The target is large ribosomal subunit protein uL11 from Methanospirillum hungatei JF-1.

Target sequence: MAEVVEVLVPGGKATAGPPLGPALGPLGINVKAVVDEINKKTASFNGMQVPVRVEVDEKKNFTISVGIPPTTALIMKEAGVEKGSGEPNTKIVGDVPLEAAVTIAKMKLDDMLSYDLKNAVKEVVGTCVSLGITVSGKKPKDMLKEIDSGAHDAVLVG

Starting nanobody (the binder), numbered sequentially along the chain: EVQLVESGGGLVQPGGSLRLSCAASGGSISDGQMGWFRQAPGKEREFVAAIYVSIGFTAYADSVKGRFTISADNSKNTAYLQMNSLKPEDTAVYYCAKARTFKRKDWGQGTLVTVSS

Folding the sequences together gives this model.
Amino acid sequence: MAEVVEVLVPGGKATAGPPLGPALGPLGINVKAVVDEINKKTASFNGMQVPVRVEVDEKKNFTISVGIPPTTALIMKEAGVEKGSGEPNTKIVGDVPLEAAVTIAKMKLDDMLSYDLKNAVKEVVGTCVSLGITVSGKKPKDMLKEIDSGAHDAVLVG
Amino acid sequence: EVQLVESGGGLVQPGGSLRLSCAASGGSISDGQMGWFRQAPGKEREFVAAIYVSIGFTAYADSVKGRFTISADNSKNTAYLQMNSLKPEDTAVYYCAKARTFKRKDWGQGTLVTVSS
């Protein structure tokens, strides 16, 4: 039976310490080799928290799957901010272009229940509400109304 | 892995209503997407509705907009699908789903809804 470890790591900057070392050490595999492979596969995320799944089979072989970062992390990276607003309705801390929200939505589409890009974009824009981040200079709630009206359908196809 | 158990299916006349429930255990519904899919005999499983529980955003298939409402109750760890104005075309096995990372979903076993006079 395979053993599975799922953790969030800083992309490209994972270490053999916690959480990976204690999770993987008892399995009797080469923790350094796992960490090296994780860092190779997550290098492009440069410190962003990334879900990683390490699967270890009965022969002590390992397979590494890299997940898609949380939507909040992707939005904050795009906006260039380190944390969201404590008062998101009144204190705006950043802006992302709608095109960036579409790119994020495309990345996350396979992890969503709906295979509908328009709905995926609305989820991303909706997440900007809680972060205090505007979309193409507009409040996220106003952008959601525009998306629902069809005003941005040309961008949402692709 | 979250275990999902659907209930509330049954036989109903056209124009009638049913409320489906999806009780979750082994994990919280508040940390992701919950949804409903359906599969009619001889057809592919199709998306019906989803709720993004933490932000309260809902999405619906065009065929059910205005007739079905998805909701969630975090205190009961349960998602619901209120189905109104049911049509024979709504006859299907309805499956509850929870989205997971790495392109995975947790599925319930399904509950049969039959809309027939």

All structures and binding outcomes here are computed, not measured.

Which better describes the A97Y/R104W mutant: a stronger binder than the parent (the best design so far), or a weaker one? A much weaker one, as predicted. In the parent's CDR3, Ala97 grazes the target's Leu113, and Arg104 forms a salt bridge with the target's Glu6, despite lying near its positively charged Arg53. The mutant cannot be placed reliably. Tryptophan cannot keep that bridge and tyrosine may crowd Leu113, so either could be responsible.

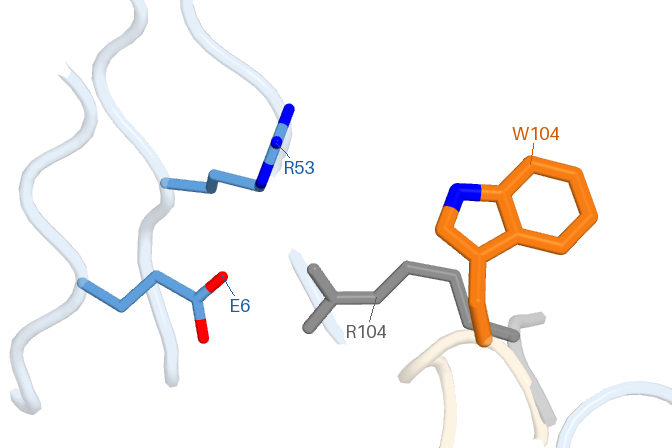
R104W, overlaid on the parent's pose near target Glu6 and Arg53, with the old side chain gray, the new one orange and target residues blue. Each close-up shows one of several predicted models, with close polar atoms joined by dashes; some don't hold up in repeat predictions, and the text doesn't count them.

Does F57N/K103G/K105Y compromise recognition of the target? Yes, predicted recognition suffers badly. The parent's Phe57, in CDR2, rests on target Lys122. In CDR3, Lys103 pairs with target Asp110 and hydrogen-bonds through its backbone to Asp111, while Lys105 lies against Leu113. No dependable pose emerges for the mutant. Glycine necessarily gives up the salt bridge, but the blame cannot be assigned to one mutation.

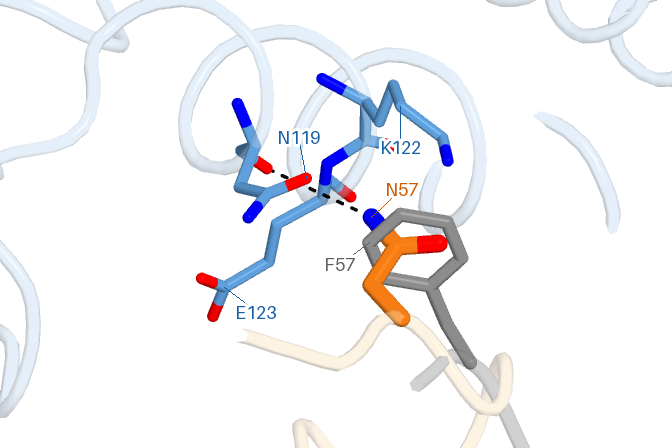
F57N, with target Asn119, Lys122 and Glu123.

Is I55T/A59T an improvement over the parent for binding the target? Yes, a predicted improvement, and it becomes the new parent. In CDR2, Thr55 brushes the target's Glu123, Gly126 and Thr127 as isoleucine did, and Thr59 sits against Asn119 as alanine did. Small hydroxyl-bearing side chains plausibly suit this polar helical surface, but the unchanged contacts do not explain the gain.

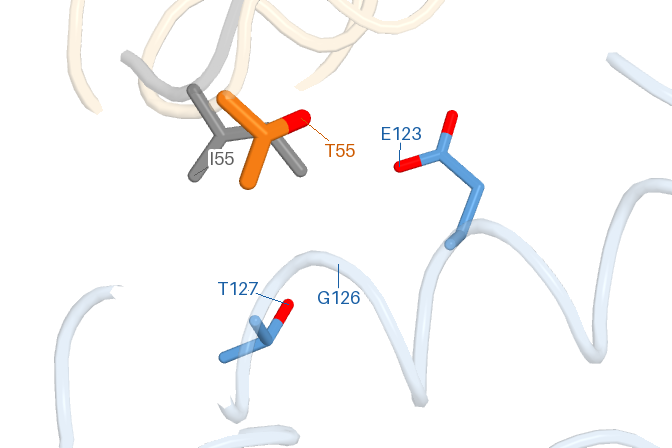
I55T, with target Glu123, Gly126 and Thr127.

Is binding lost with Q33E/F57G? No, it is predicted to be preserved, and the parent stays. In CDR1, Glu33 keeps glutamine's packing on target Leu113 and its hydrogen bond to that residue's backbone. Gly57 gives up the ring's contacts with target Lys122 and Glu123, and the binder's Ala97 replaces its Ala50 against Leu113. The ring at 57 seems dispensable, unless Glu33 offsets its loss.

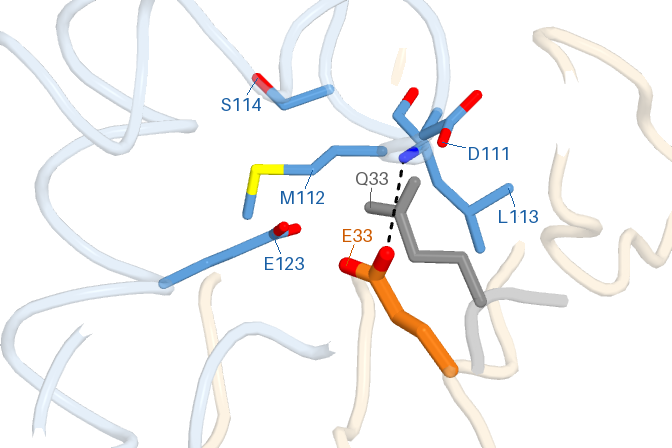
Q33E, with target Leu113 and its neighbours.

Can you tell me whether T101H/K103R improves or worsens binding? The prediction is that it worsens it. In CDR3, Thr101 only skims target Asp111, whereas His101 lies against Pro51. Arg103 reproduces lysine's salt bridge to target Asp110 and its backbone bond to Asp111. Both side chains are bulkier, but the contacts offer no clear reason for the decline.

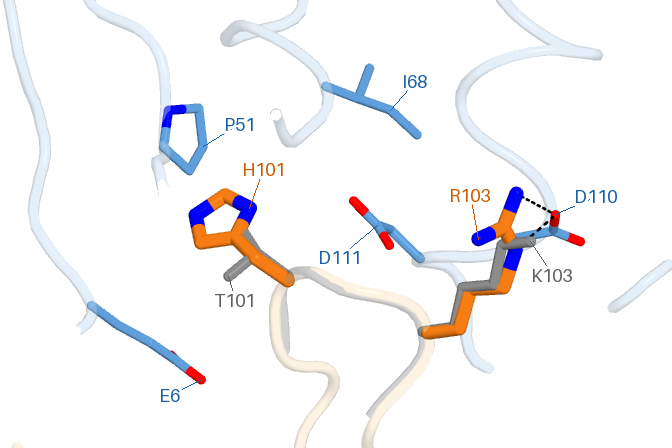
K103R and T101H, with target residues including Pro51, Asp110 and Asp111.

Is A99I/R104F a stronger binder than the parent, or a weaker one? A far weaker one in the model. The binder's Ala99, in CDR3, already touches target Leu113, so a branched replacement may not fit. Phenylalanine at 104 cannot maintain arginine's salt bridge with target Glu6. Both explanations are tentative, because the mutant's position on the target is uncertain.

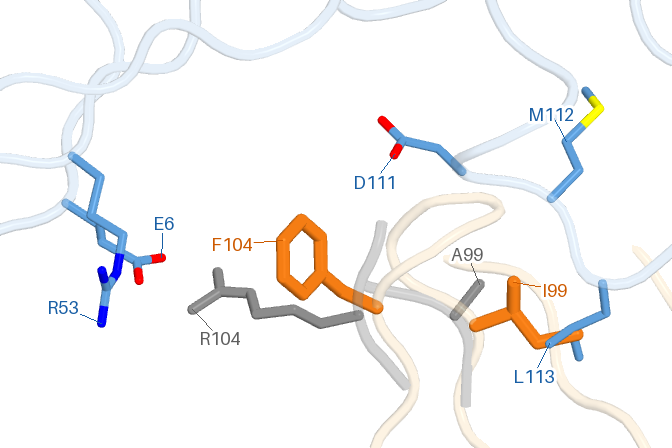
R104F and A99I, overlaid on the parent's pose near target Glu6, Arg53 and Leu113.

Does A97L/F102Y impair recognition of the target? Yes, severely, according to the prediction. The parent's Phe102, in CDR3, nestles against the target's Pro51, Val52, Arg53, Ser65, Val66 and Gly67, a patch formed mostly by strands. Tyrosine adds a hydroxyl there, while leucine adds bulk at 97, beside target Leu113. With no trustworthy pose, their effects cannot be separated.

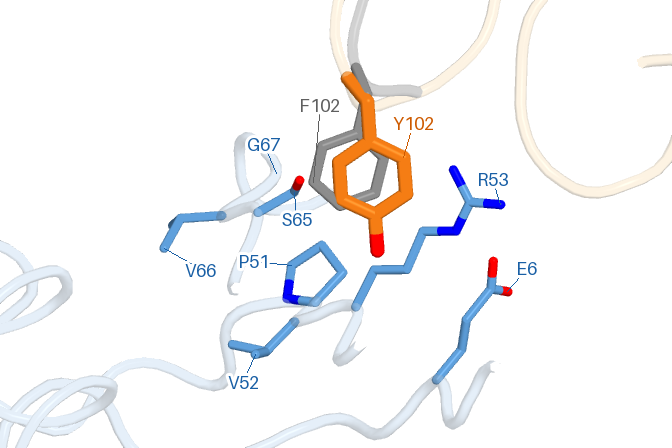
F102Y, with target Glu6, Pro51 to Arg53 and Ser65 to Gly67.

Does F57L/F102Y improve on the parent? No, it is a predicted step backward. Leu57 retains the contacts with target Lys122 and Glu123. Tyr102 covers the same patch as phenylalanine and adds hydrogen bonds to the target backbone from Pro51 to Arg53. The binder's Thr58 and Thr59 also gain bonds to target Asn119 and Asp116, respectively, and its Arg104 settles against Arg53. These additions leave the decline unexplained. Since tyrosine can be accommodated here, the previous mutant's collapse probably involves A97L.

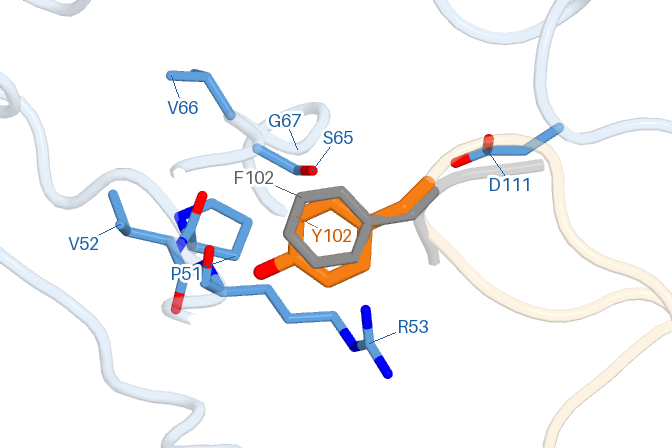
F102Y, with target Pro51 to Arg53, Ser65 to Gly67 and Asp111.

Is binding lost with Q33W/A99Y? Yes, predicted binding declines sharply. The parent's Gln33 and Ala99 both touch target Leu113, and Gln33 also hydrogen-bonds to its backbone. The mutant has no credible placement. Large aromatic rings may fill the space that the leucine needs, and tryptophan is unlikely to reproduce glutamine's bond.

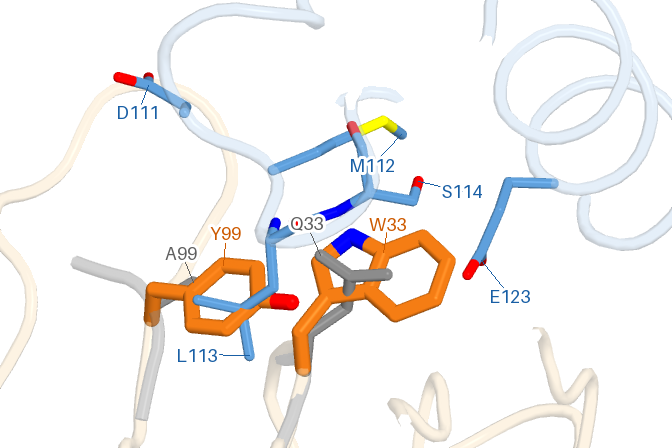
Q33W and A99Y, overlaid on the parent's pose around target Leu113.

Does F102Q/K105Y improve or worsen binding? It worsens it greatly in the prediction. Flexible glutamine replaces the flat ring that the binder lays on the target's strands, and tyrosine replaces the lysine lying along target Leu113. The model cannot settle on a pose. Losing the ring's shape is a plausible cause, though K105Y also appears in an earlier mutant that fares as poorly.

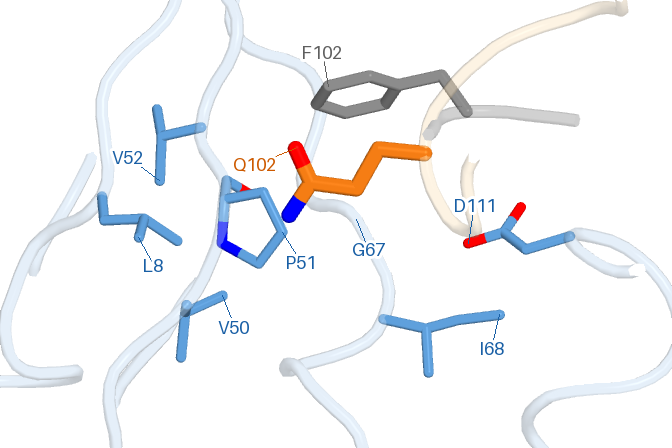
F102Q, overlaid on the parent's pose near target Pro51, Val52, Gly67 and Asp111.

Which better describes M34I/F102W, stronger than the parent or weaker? Weaker, by prediction. The parent's Met34, in CDR1, makes only glancing contact with target Leu113, whereas Phe102 is closely engaged with the strands. Tryptophan may be too large for that site, or branched isoleucine may disturb the nanobody's own packing. The mutant's pose is too uncertain to tell.

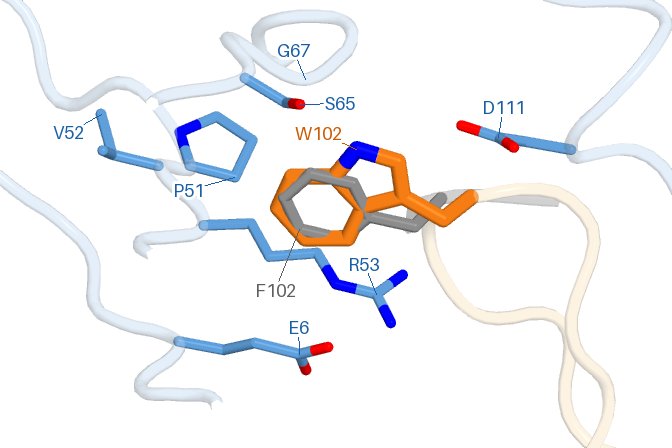
F102W, with target residues including Pro51, Arg53, Ser65 and Gly67.

Does V53P/F57N compromise recognition of the target? No, predicted recognition improves greatly, and this mutant becomes the parent. Where Phe57 simply leans on target Lys122 and Glu123, Asn57 hydrogen-bonds to both the side chain and backbone of Asn119 while still touching Lys122. The binder's Thr59 gains a bond to target Asp116. Position 53 makes no lasting target contact as valine or proline, but proline may stiffen CDR2. An amide seems well matched to this polar helix, although the two mutations share the credit. The earlier setback with F57N may therefore stem from the mutations that accompany it.

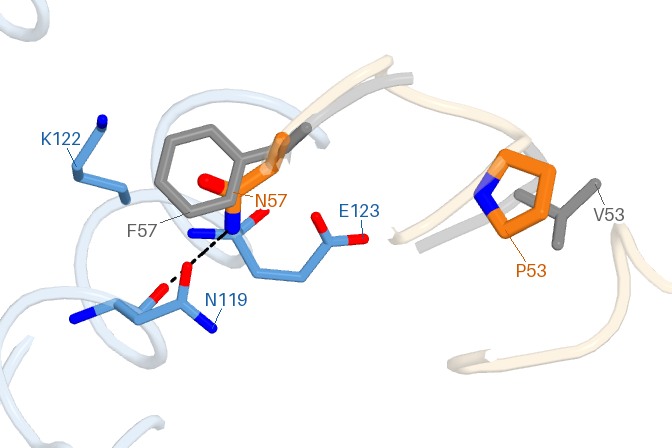
F57N and V53P, with target Asn119, Lys122 and Glu123.

Is Q33L/K103R an improvement over the parent? No, it is a large predicted step backward, with no reliable pose. Leucine's side chain cannot make the hydrogen bond from the binder's Gln33 to the backbone of target Leu113. Arg103 keeps the salt bridge to target Asp110 in an earlier mutant, so suspicion falls more on Q33L, though neither is tested alone.

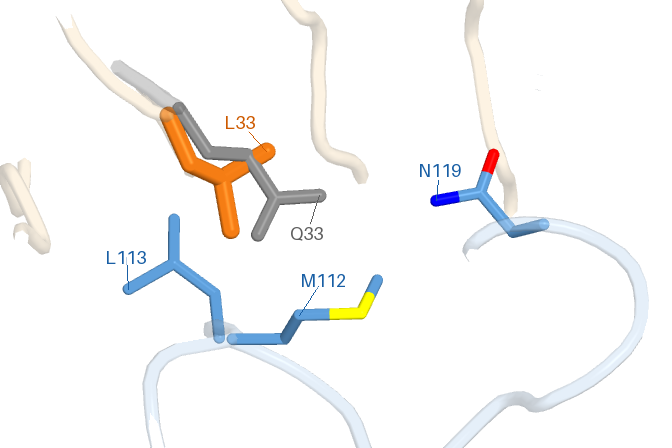
Q33L, overlaid on the parent's pose near target Met112, Leu113 and Asn119.

Is binding lost with Q33I/K103H/R104H? Yes, it is expected to fall steeply. Isoleucine removes the polar group that binds the backbone of target Leu113. Histidine, shorter and mostly uncharged at neutral pH, is a poor substitute in the binder's salt bridges to target Asp110 and Glu6. Any of these losses could explain why the model finds no convincing pose.

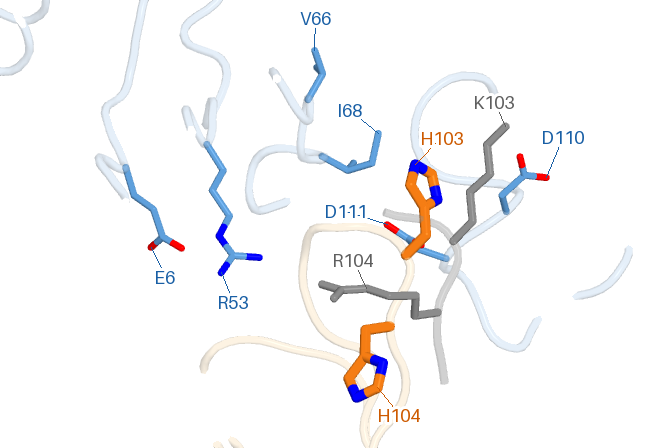
K103H and R104H, with target residues including Glu6, Arg53, Asp110 and Asp111.

Can you tell whether N57S/T59A/K103G improves or worsens binding? It worsens predicted binding by a wide margin. Ser57 still touches target Lys122 but loses asparagine's bonds to Asn119. Ala59 stays against target Asn119 but cannot bond to Asp116. Gly103 keeps the backbone bond to target Asp111 while losing both packing and charge pairing with Asp110. The binder's Thr55 also slips off target Glu123. Together, these polar contacts appear to matter considerably.

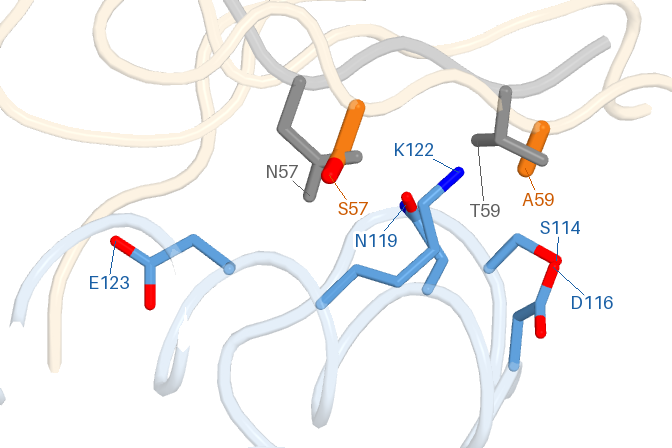
N57S and T59A, with target residues including Asp116, Asn119 and Lys122.

Is A97I/R104Q a stronger or a weaker binder than the parent? A much weaker one, the model predicts. Ile97 meets target Leu113 more fully than alanine does, and the binder's Phe102 gains contact with target Glu6. Gln104, however, loses the salt bridge to Glu6 and holds no steady contact. Every mutant lacking Arg104 fares badly, suggesting that its bridge outweighs any repulsion from target Arg53, although it is never changed alone.

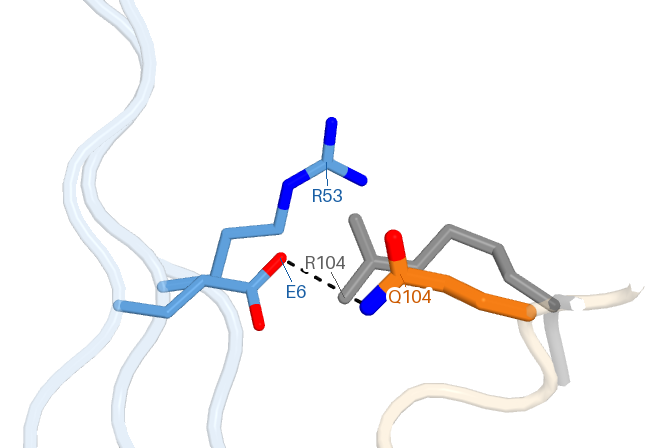
R104Q, with target Glu6 and Arg53.

Does S28T/Y52F/F102H compromise recognition of the target? No, predicted recognition improves, and all three mutations are kept. Position 28, in CDR1, has no stable target contact before or after. In CDR2, Phe52 rests on target Met112 and Glu123 just as tyrosine does. His102 preserves phenylalanine's packing and its backbone bond to target Asp111, and adds hydrogen bonds to the backbone of Ser65 and Gly67. The binder's Thr101 and Arg104 also come to rest on target Pro51 and Arg53, respectively. A compact polar ring seems to suit these strands, though its contribution is not isolated.

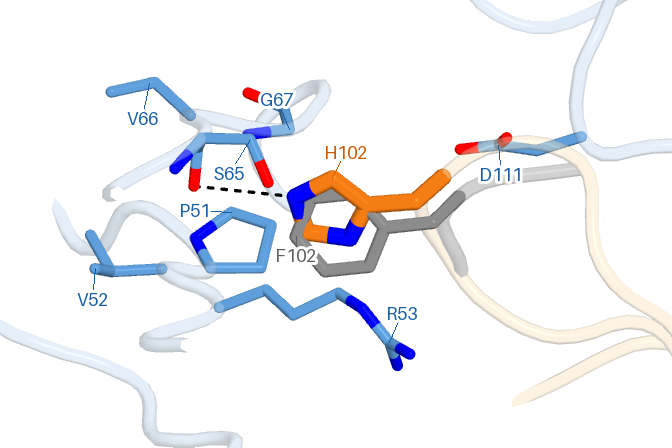
F102H, with target Pro51 to Arg53, Ser65 to Gly67 and Asp111.

This last mutant is the best design overall. It carries S28T, Y52F, V53P, I55T, F57N, A59T and F102H, has a confidently modelled interface, and is predicted to bind far better than the starting nanobody.

Final sequence: EVQLVESGGGLVQPGGSLRLSCAASGGTISDGQMGWFRQAPGKEREFVAAIFPSTGNTTYADSVKGRFTISADNSKNTAYLQMNSLKPEDTAVYYCAKARTHKRKDWGQGTLVTVSS

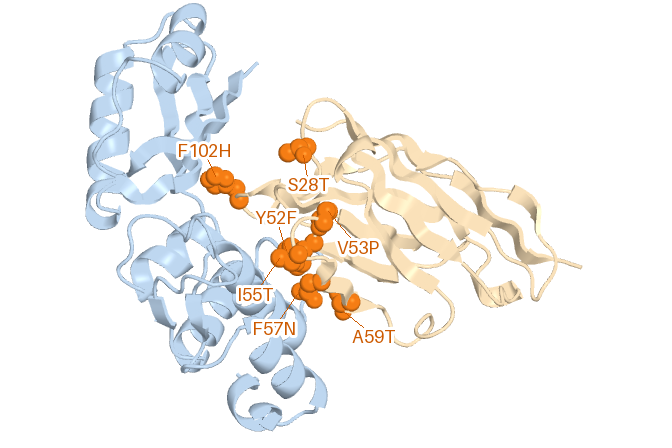
The final complex, with the target pale blue, the binder pale orange and side chains that differ from the start as orange spheres.

The predictions favor a binder that cradles target Leu113 with the framework's Phe37 and Phe47, the small Ala50 and Ala99, and the long chain of Lys105. Position 33 seems to need a side chain that can hydrogen-bond to the leucine's backbone, as glutamine and glutamate do. An aromatic ring at 52 covers the neighbouring Met112.

Along the target's polar helix and adjoining loop, they favor small hydrogen-bonding side chains in CDR2: Thr55 for Glu123, Asn57 for Asn119 and Glu123, and Thr59 for Asp116, with proline at 53. In CDR3, they favor a modest ring at 102, histidine in the best design, against the target's strands. Positive charges flank it, with Lys103 reaching target Asp110, and Arg100 and Arg104 reaching target Glu6.

The changes to avoid, judging only from combined mutations, are hydrophobic residues at 33, extra bulk at 97 or 99, tyrosine at 105, larger rings or glutamine at 102, and loss of the positive charge at 103 or 104.